The target was a LURP-one-related/scramblase family protein from Clostridium, possibly a single domain of it, and the site was a set of loops rich in hydrophobic residues, bordered by polar strands.

Target sequence: MKYFIKEKFFSIKDVFYIKDQYEQDIFKVLSKIISFGNHLRMYDNKNNEVCEIKQSVFRFLPEYNIIMGDTVVANLKSKLSVFTKKLSVSSSFGDYTIDGNVLAHDFTIYKNRRVVCTVSKTFFSLRDYYCVDINEDENPAFILSMVICIDQIYHDKRG

Starting design, an 82-residue minibinder: QSLQLDEEDLTPAQQRKVRQLQRMMKRQGRRYMRRRARQIRKARSGELSPEELEAFEERLAARMQRFNRKVRREFLEFLASQ

Predicted complex (target, then binder):
């Protein structure tokens, strides 16, 4: 299933939408502008909250929790690395790895050795979008939340 | 062990405490990153081996985690005193 996010979403702090290939809004993401770090809530097209993304406070390097219901289902954080930013992913759903160029929005997420999604830059409706192509057996709200966290970590200028 | 906070759930005094601790973390974080930058320069000049740089980064990560726990503990003690 393909999901589309405007290229500028990484700089938007209030609201952005995730669309299907027909330009229909599938998810709405509200970003809370607060002093304690990034806090995002994801809503489906019936306005149900399906995911919450919270940046951890009191951390030297960016760290995010993905919350579904009242449960933290994943933690994503950057690690110190000699030459490149490294990511640690801990999840109730398994072990995820990322391969590719995240800053260029050209990467793949794996679970074990299986492709879970691909992220690429594309033209969509005569504009630059990022296409997140998610395997049909994955939860799209969760995978899209991981993509958002990964982007936030890589665009953070700390460490 | 990580702490997430919503501004709406905190009193004004608690919000001020969070901001105070965040400023302290930013200052300490800048100090840690300057030390790291010096070690990276030593590695580029051959004064420090890649293995020595990796060992330094592991020690720095451990120091960062200890500092995180200290700050979290200070905040939780502040909340308990309210």
């Amino acid at each position: 299933m393909k999901y589309f996010i405007k290229e500028k979403f990484f700089s938007i702090k209030d609201v952005f939408y995730i669309k299907d290939q027909y330009e229909q809004d599938i998810f709405k993401v509200l970003s809370k502008i607060i002093s304690f770090g990034n806090h995002l809530r994801m809503y489906d097209n019936k306005n149900n909250e399906v995911c919450e993304i919270k940046q951890s406070v009191f951390r030297f390097l960016p760290e995010y929790n993905i919350i579904m219901g009242d449960t933290v289902v994943a933690n994503l954080k950057s690690k110190l690395s000699v030459f490149t930013k490294k990511l640690s992913v801990s999840s109730s759903f398994g072990d995820y790895t990322i391969d590719g160029n995240v800053l260029a929005h050209d990467f793949t997420i794996y679970k074990n050795r299986r492709v879970v999604c691909t992220v690429s830059k594309t033209f969509f409706s005569l504009r630059d979008y990022y296409c997140v192509d998610i395997n049909e057996d994955e939860n799209p709200a969760f995978i899209l939340s991981m993509v958002i966290c990964i982007d936030q970590i890589y665009h953070d200028k700390r460490g | 062990q990580s702490l997430q906070l919503d501004e709406e759930d905190l009193t004004p005094a608690q919000q001020r405490k969070v901001r105070q601790l965040q400023r302290m973390m930013k200052r300490q974080g800048r100090r840690y990153m300057r030390r790291r930058a010096r070690q990276i320069r030593k590695a580029r000049s051959g004064e420090l081996s890649p293995e020595e740089l990796e060992a330094f980064e592991e020690r720095l990560a451990a120091r960062m985690q200890r500092f995180n726990r200290k700050v979290r503990r200070e905040f939780l003690e502040f909340l308990a005193s309210q």

All structures and effects on binding described here were computed, and none was measured in an experiment.

The binder's N-terminal loop ran along target K32, H39, K54 and N65, with binder L3 pairing its backbone with that of target V57. Its two helices gathered around target F36, F58 and F60 and reached across to target L80 and V82. Each mutant was made from and compared with the reference, meaning the best design up to that point.

D6Y+L10Y+L60N+F67M was expected to reduce affinity greatly. Binder D6 had paired with target H39 and K54, while binder L10, L60 and F67 had rested against target F36, L80 and F60, respectively. The mutant docked differently, with its Y10 at target K79 and L80 and its N60 and M67 lacking steady partners. Changing polar and hydrophobic contacts together probably undermined the original placement.

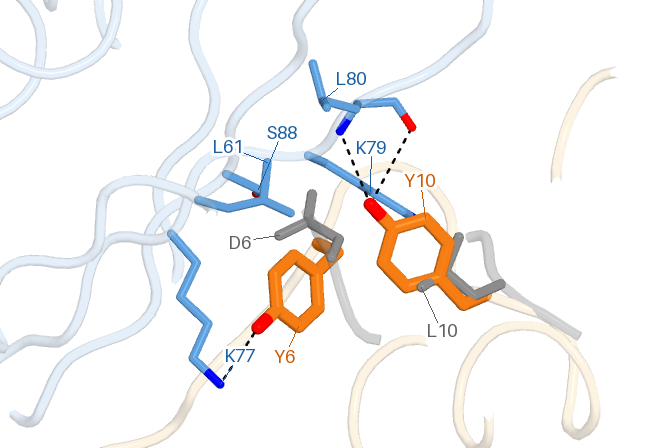
D6Y and L10Y near target K79, L80 and S88, with the old binder laid onto the new pose; old side chains are gray, new ones orange and target residues blue. These views use one predicted model apiece and draw its polar contacts as dashes; the text counts only contacts that most of the models share.

L5E+D6A+Y32F was also expected to be a much weaker binder, and it could not be placed reliably on the target. Binder L5 had lain against target F36 and V57, an unwelcoming spot for a carboxylate. Alanine could not keep the polar bonds of binder D6, and binder Y32, beside target F60, lost its hydroxyl. Any of these may have contributed.

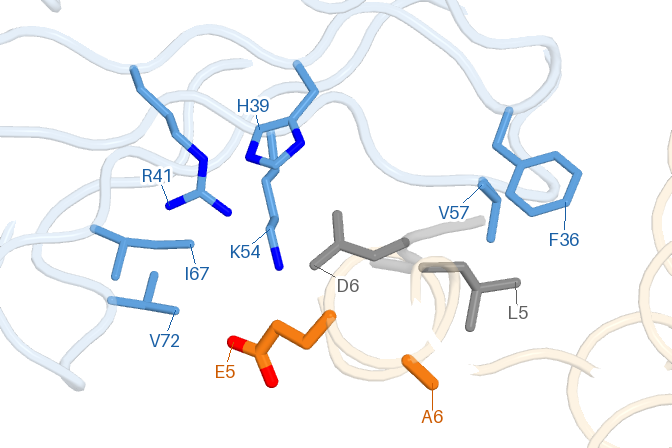
D6A and L5E laid onto the earlier design's pose, near target F36, H39, K54 and V57.

For V18I+M25L+G29R+Y32F, the expectation was a large reduction in affinity. Binder V18 had touched target F36 and F58, M25 had stretched along target F58 to F60, and G29 and Y32 had sat by target F60. New branching and an arginine in place of glycine could have crowded these rings, although no dependable complex emerged to confirm it.

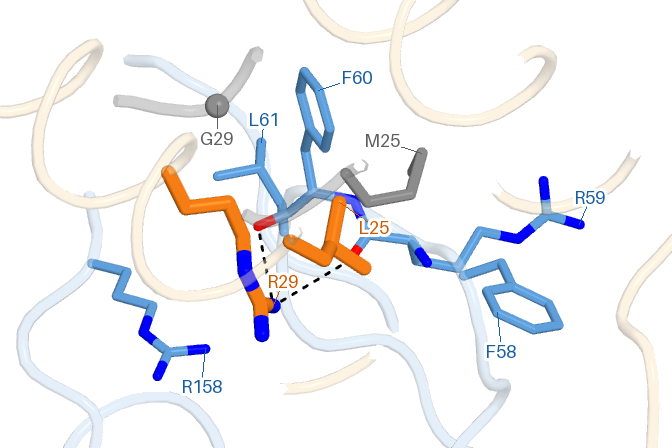
M25L and G29R beside target F58, R59, F60 and L61.

Q22K+M25L+N68Q was expected to weaken binding sharply, and its docking was uncertain. Binder Q22 had met target F58, and binder M25 and N68 had both met target R59 and F60. All three mutations therefore bore on one target loop, which may be sensitive to the shape and charge around it.

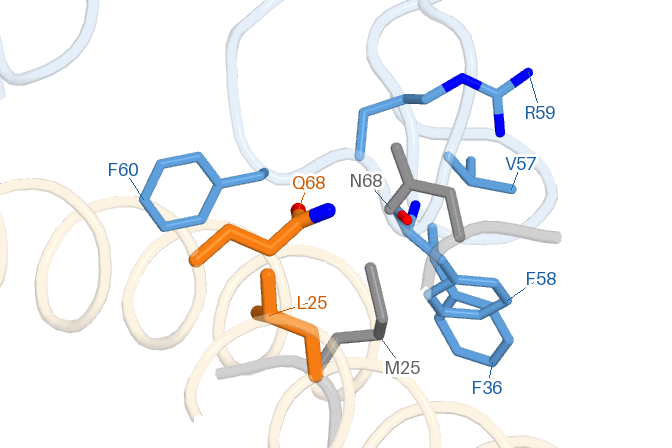
M25L and N68Q around target F58, R59 and F60.

L3M+E57D+L60F was expected to make a far weaker binder, again without a trustworthy placement. Binder L3 had leaned on target F58, E57 had hydrogen-bonded to the backbone of target V82, and L60 had met target L80. The shorter aspartate might not have reached, and phenylalanine might have been too bulky.

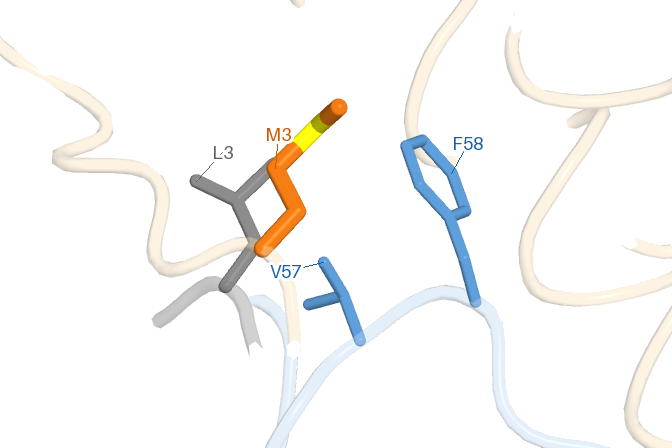
L3M next to target V57 and F58.

A steep drop in affinity was expected from L53R+L60M+M64H. The original side chains had made nonpolar contacts with target V82, L80 and F60, respectively. Arginine and histidine were plausibly too polar for those partners, but the modelled complex was too uncertain to show their contacts.

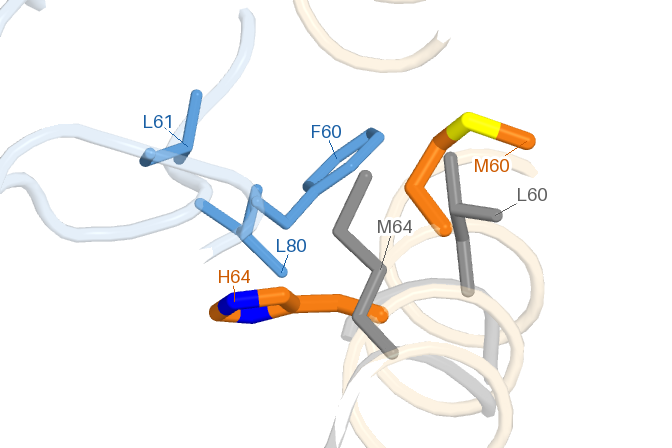
M64H and L60M near target F60, L61 and L80.

L3P+D6T+L10F was expected to reduce affinity severely and left the binding mode unresolved. Proline has no amide hydrogen and restricts the chain, so it could have disrupted the backbone pairing of binder L3 with target V57. Threonine also removed the charge facing target K54, and phenylalanine added bulk beside target F36.

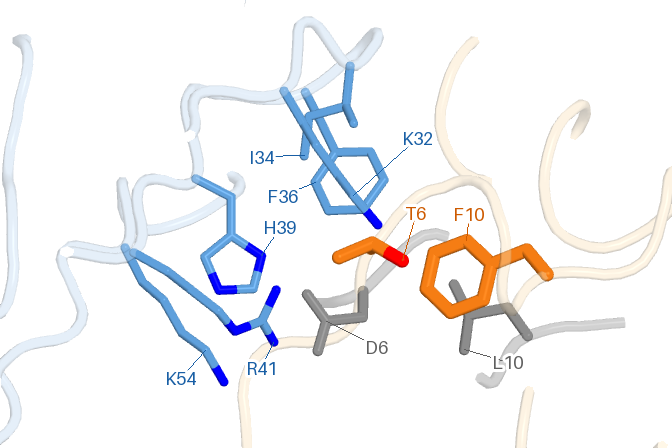
D6T and L10F near target F36, H39 and K54.

S2A+D6E+V71I was expected to be a much weaker binder. Binder E6 formed salt bridges with target K32 and K54, and binder I71 still met target F58. However, the hydrogen bond from binder D6 to target H39 disappeared, as did those from binder S2 and Q4 to target N65. Added charge pairing apparently could not make up for these losses.

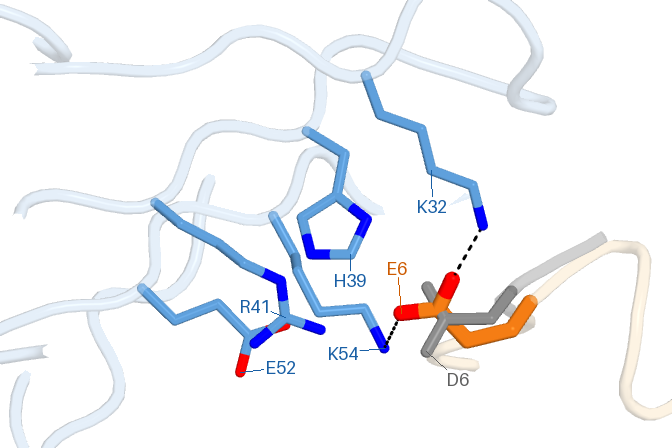
D6E among target K32, H39, E52 and K54.

S2D+L10V+N68E was expected to enhance affinity. Binder D2 kept the serine's hydrogen bond to target N65, added one to target S56 and formed a salt bridge with target R59, despite the like charge of target E63 nearby. Binder E68 stayed against target R59 and F60 and now hydrogen-bonded to the latter's backbone. These gains seemingly outweighed the smaller V10 letting go of target F36, binder D6 losing its salt bridge to target K54, and binder Q4 losing its bond to target N65. All three mutations were carried forward in the new reference.

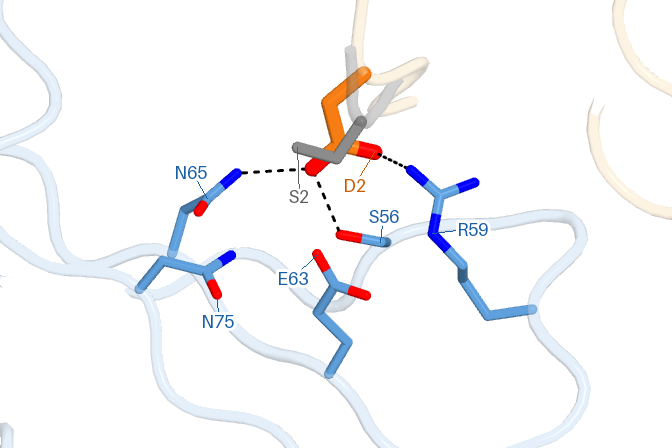
S2D among target S56, R59, E63 and N65.

D2E+L60I+R72K was expected to leave affinity about unchanged and was not kept. Binder E2 retained the links to target S56 and R59 but not N65, suggesting that either acid could serve here. Binder I60 only grazed target L80, and K72 was as peripheral to target F58 as the arginine had been.

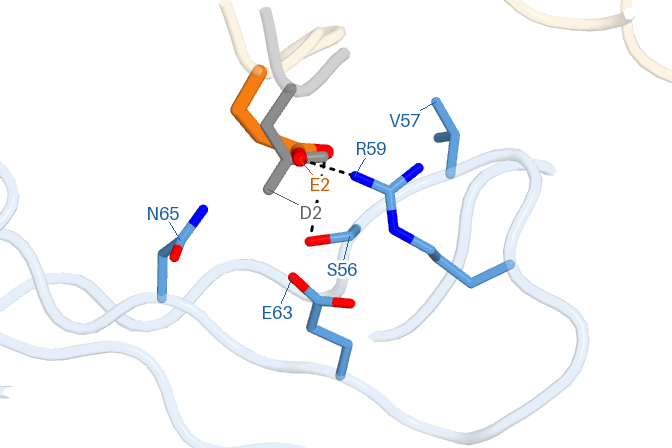
D2E near target S56, R59, E63 and N65.

Little change in affinity was expected from L3A+M64A+F75R either, so the reference stood. Binder L3 and F75 had contacted target F58, and binder M64 had contacted target F60. The mutant adopted another binding mode, in which its A3 was disengaged, its A64 met target F36 and F58, and its R75 formed a salt bridge with target D14. The tie therefore did not show that the old side chains were dispensable in the original arrangement.

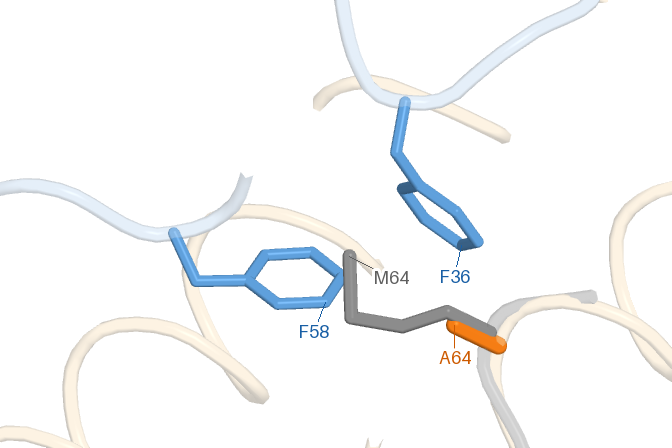
M64A with target F36 and F58, the old binder laid onto the new pose.

L5F+V18A+Q65E+R72T was expected to be a stronger binder. In the reference, binder L5 had only brushed target S35 and V57, whereas F5 settled against target F36 and V57. Binder A18 kept target F36 but gave up F58, while binder positions 65 and 72 made little or no contact before or after. Along the binder loop, Q4 regained its hydrogen bond to target N65, D6 met target I34, and E7 bonded to target S35. The aromatic ring may have seated the loop better, though no mutant tested it alone. This became the reference, with all four mutations retained.

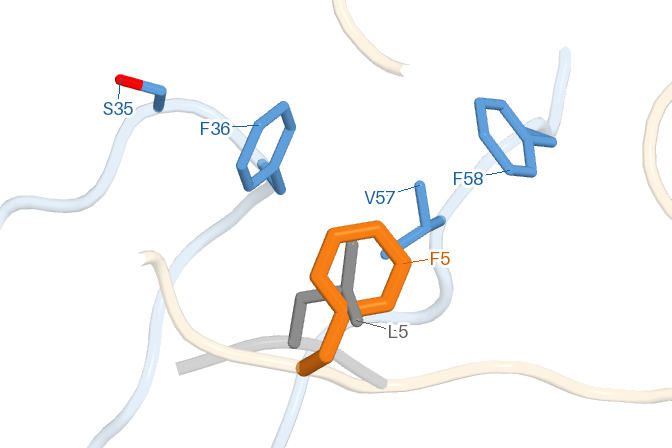
L5F beside target S35, F36, V57 and F58.

L3M+D6I+L53Y+E68Q was expected to reduce affinity greatly. Isoleucine could not reproduce the bonds from binder D6 to target K32 and H39, which possibly helped dislodge the binder. In the shifted complex, its I6 met target I33, its Q68 moved to target F36, and its M3 and Y53 had no steady partners. Binder D2 also lost target S56 and R59.

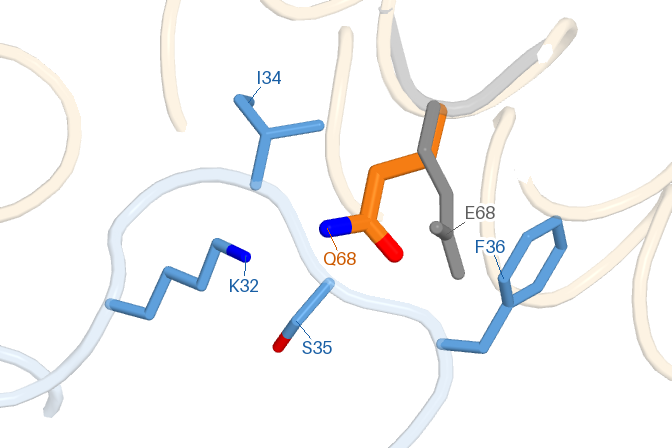
E68Q near target I34, S35 and F36, with the old binder laid onto the new pose.

With E8Q+M64I+F67I+V71L, a far weaker binder was expected. Binder Q8 lost the salt bridge to target K32, I64 kept target F60 but not L61, and I67 no longer held target F60. Binder L71 stayed on target F58. The binder shifted, gaining hydrogen bonds through its E7 but breaking the backbone pairing with target V57. The beta-branched isoleucines probably covered target F60 and L61 less well than methionine and phenylalanine had.

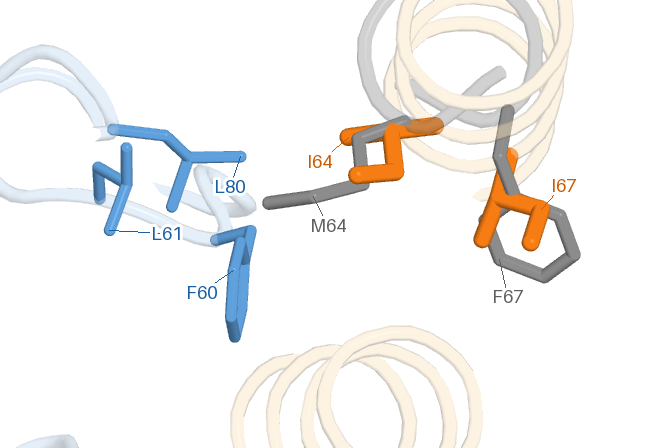
M64I and F67I by target F60, L61 and L80.

Q4V+M25L+F67Y+E68Q was expected to lower affinity by a wide margin. Binder V4 still touched target K54 but could not make the glutamine's hydrogen bond to target N65. Elsewhere, binder D6 lost target I34, and binder Q22 lost target F36 and F58. The other three mutated residues kept their partners, so the contacts only partly explained the size of the effect.

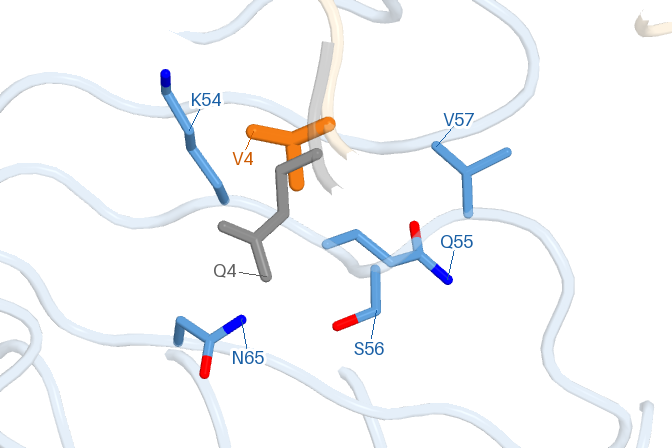
Q4V next to target K54 and N65.

G29W+Y32F+P50F+M64L was expected to bind much more weakly. Binder Y32 and M64 had rested on target F60, with G29 just at its edge. After a shift, binder W29 lay on target F36 and V57 and binder L64 on target F36 and F58, while the two new phenylalanines made no steady contact. Tryptophan may simply not have fitted where glycine had been.

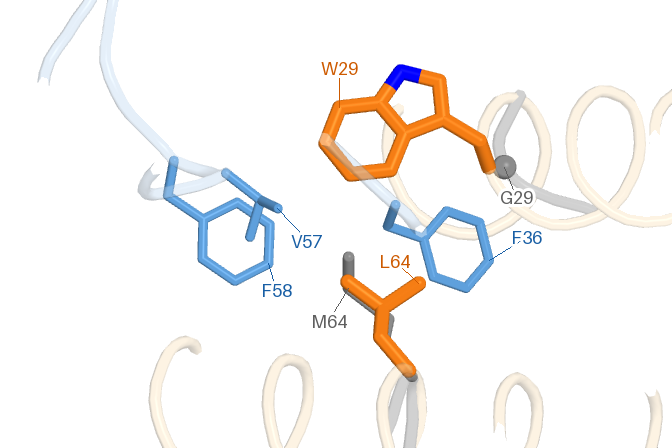
M64L and G29W with target F36, V57 and F58, the old binder laid onto the new pose.

E7M+M25F+T72S was expected to reduce affinity. Binder M7 spread over target I34, S35 and F36 but gave up the glutamate's hydrogen bond to S35. Binder F25 kept the methionine's partners, and S72 remained marginal. Binder Q15 and R19 lost target F36, and binder M64 lost target L61, hinting that the new side chains displaced neighboring contacts.

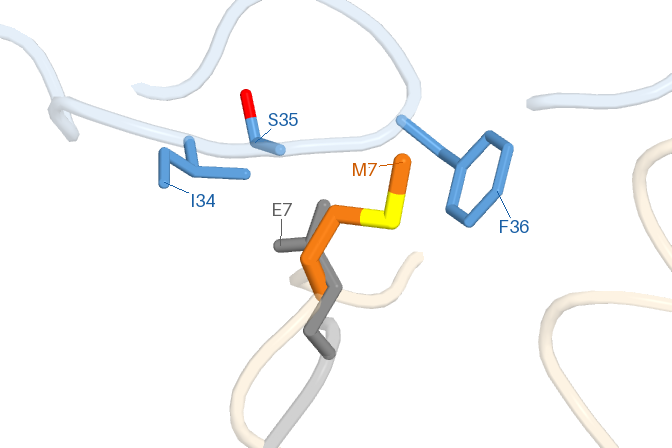
E7M alongside target I34, S35 and F36.

The best design overall carried S2D+L5F+L10V+V18A+Q65E+N68E+R72T. It was expected to be a much stronger binder than the starting design, and its interface was predicted with confidence.

Final sequence: QDLQFDEEDVTPAQQRKARQLQRMMKRQGRRYMRRRARQIRKARSGELSPEELEAFEERLAARMERFERKVTREFLEFLASQ

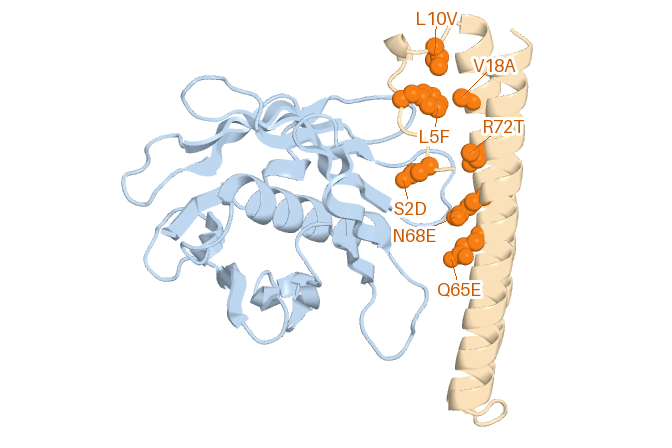
The whole final complex, with the target pale blue, the binder pale orange and side chains that differ from the start as orange spheres.

Because mutations always came in groups, the preferences at single positions remained inferences. In the binder's N-terminal loop, the predictions favored an acid at position 2 for target S56 and R59, leucine at 3 with its backbone paired to target V57, and phenylalanine at 5 against target F36 and V57. Around these they favored specific polar partners: binder Q4 for target N65, D6 for target K32 and H39, E7 for target S35, and E8 for target K32.

On the helices, the predictions favored a largely hydrophobic cradle for target F58 and F60, built from binder L21, M25, Y32, M64, F67, V71 and F75. Glutamate at binder position 68 bonded to the backbone of target F60, and binder L53, E57 and L60 covered target L80 and V82. Smaller side chains were accommodated at binder positions 10 and 18. The predictions went against every combination that replaced binder D6, M25, Y32, F67 or V71, put a large residue at 29, or placed glutamine at 68, which made these the changes to avoid, even where the swap looked conservative.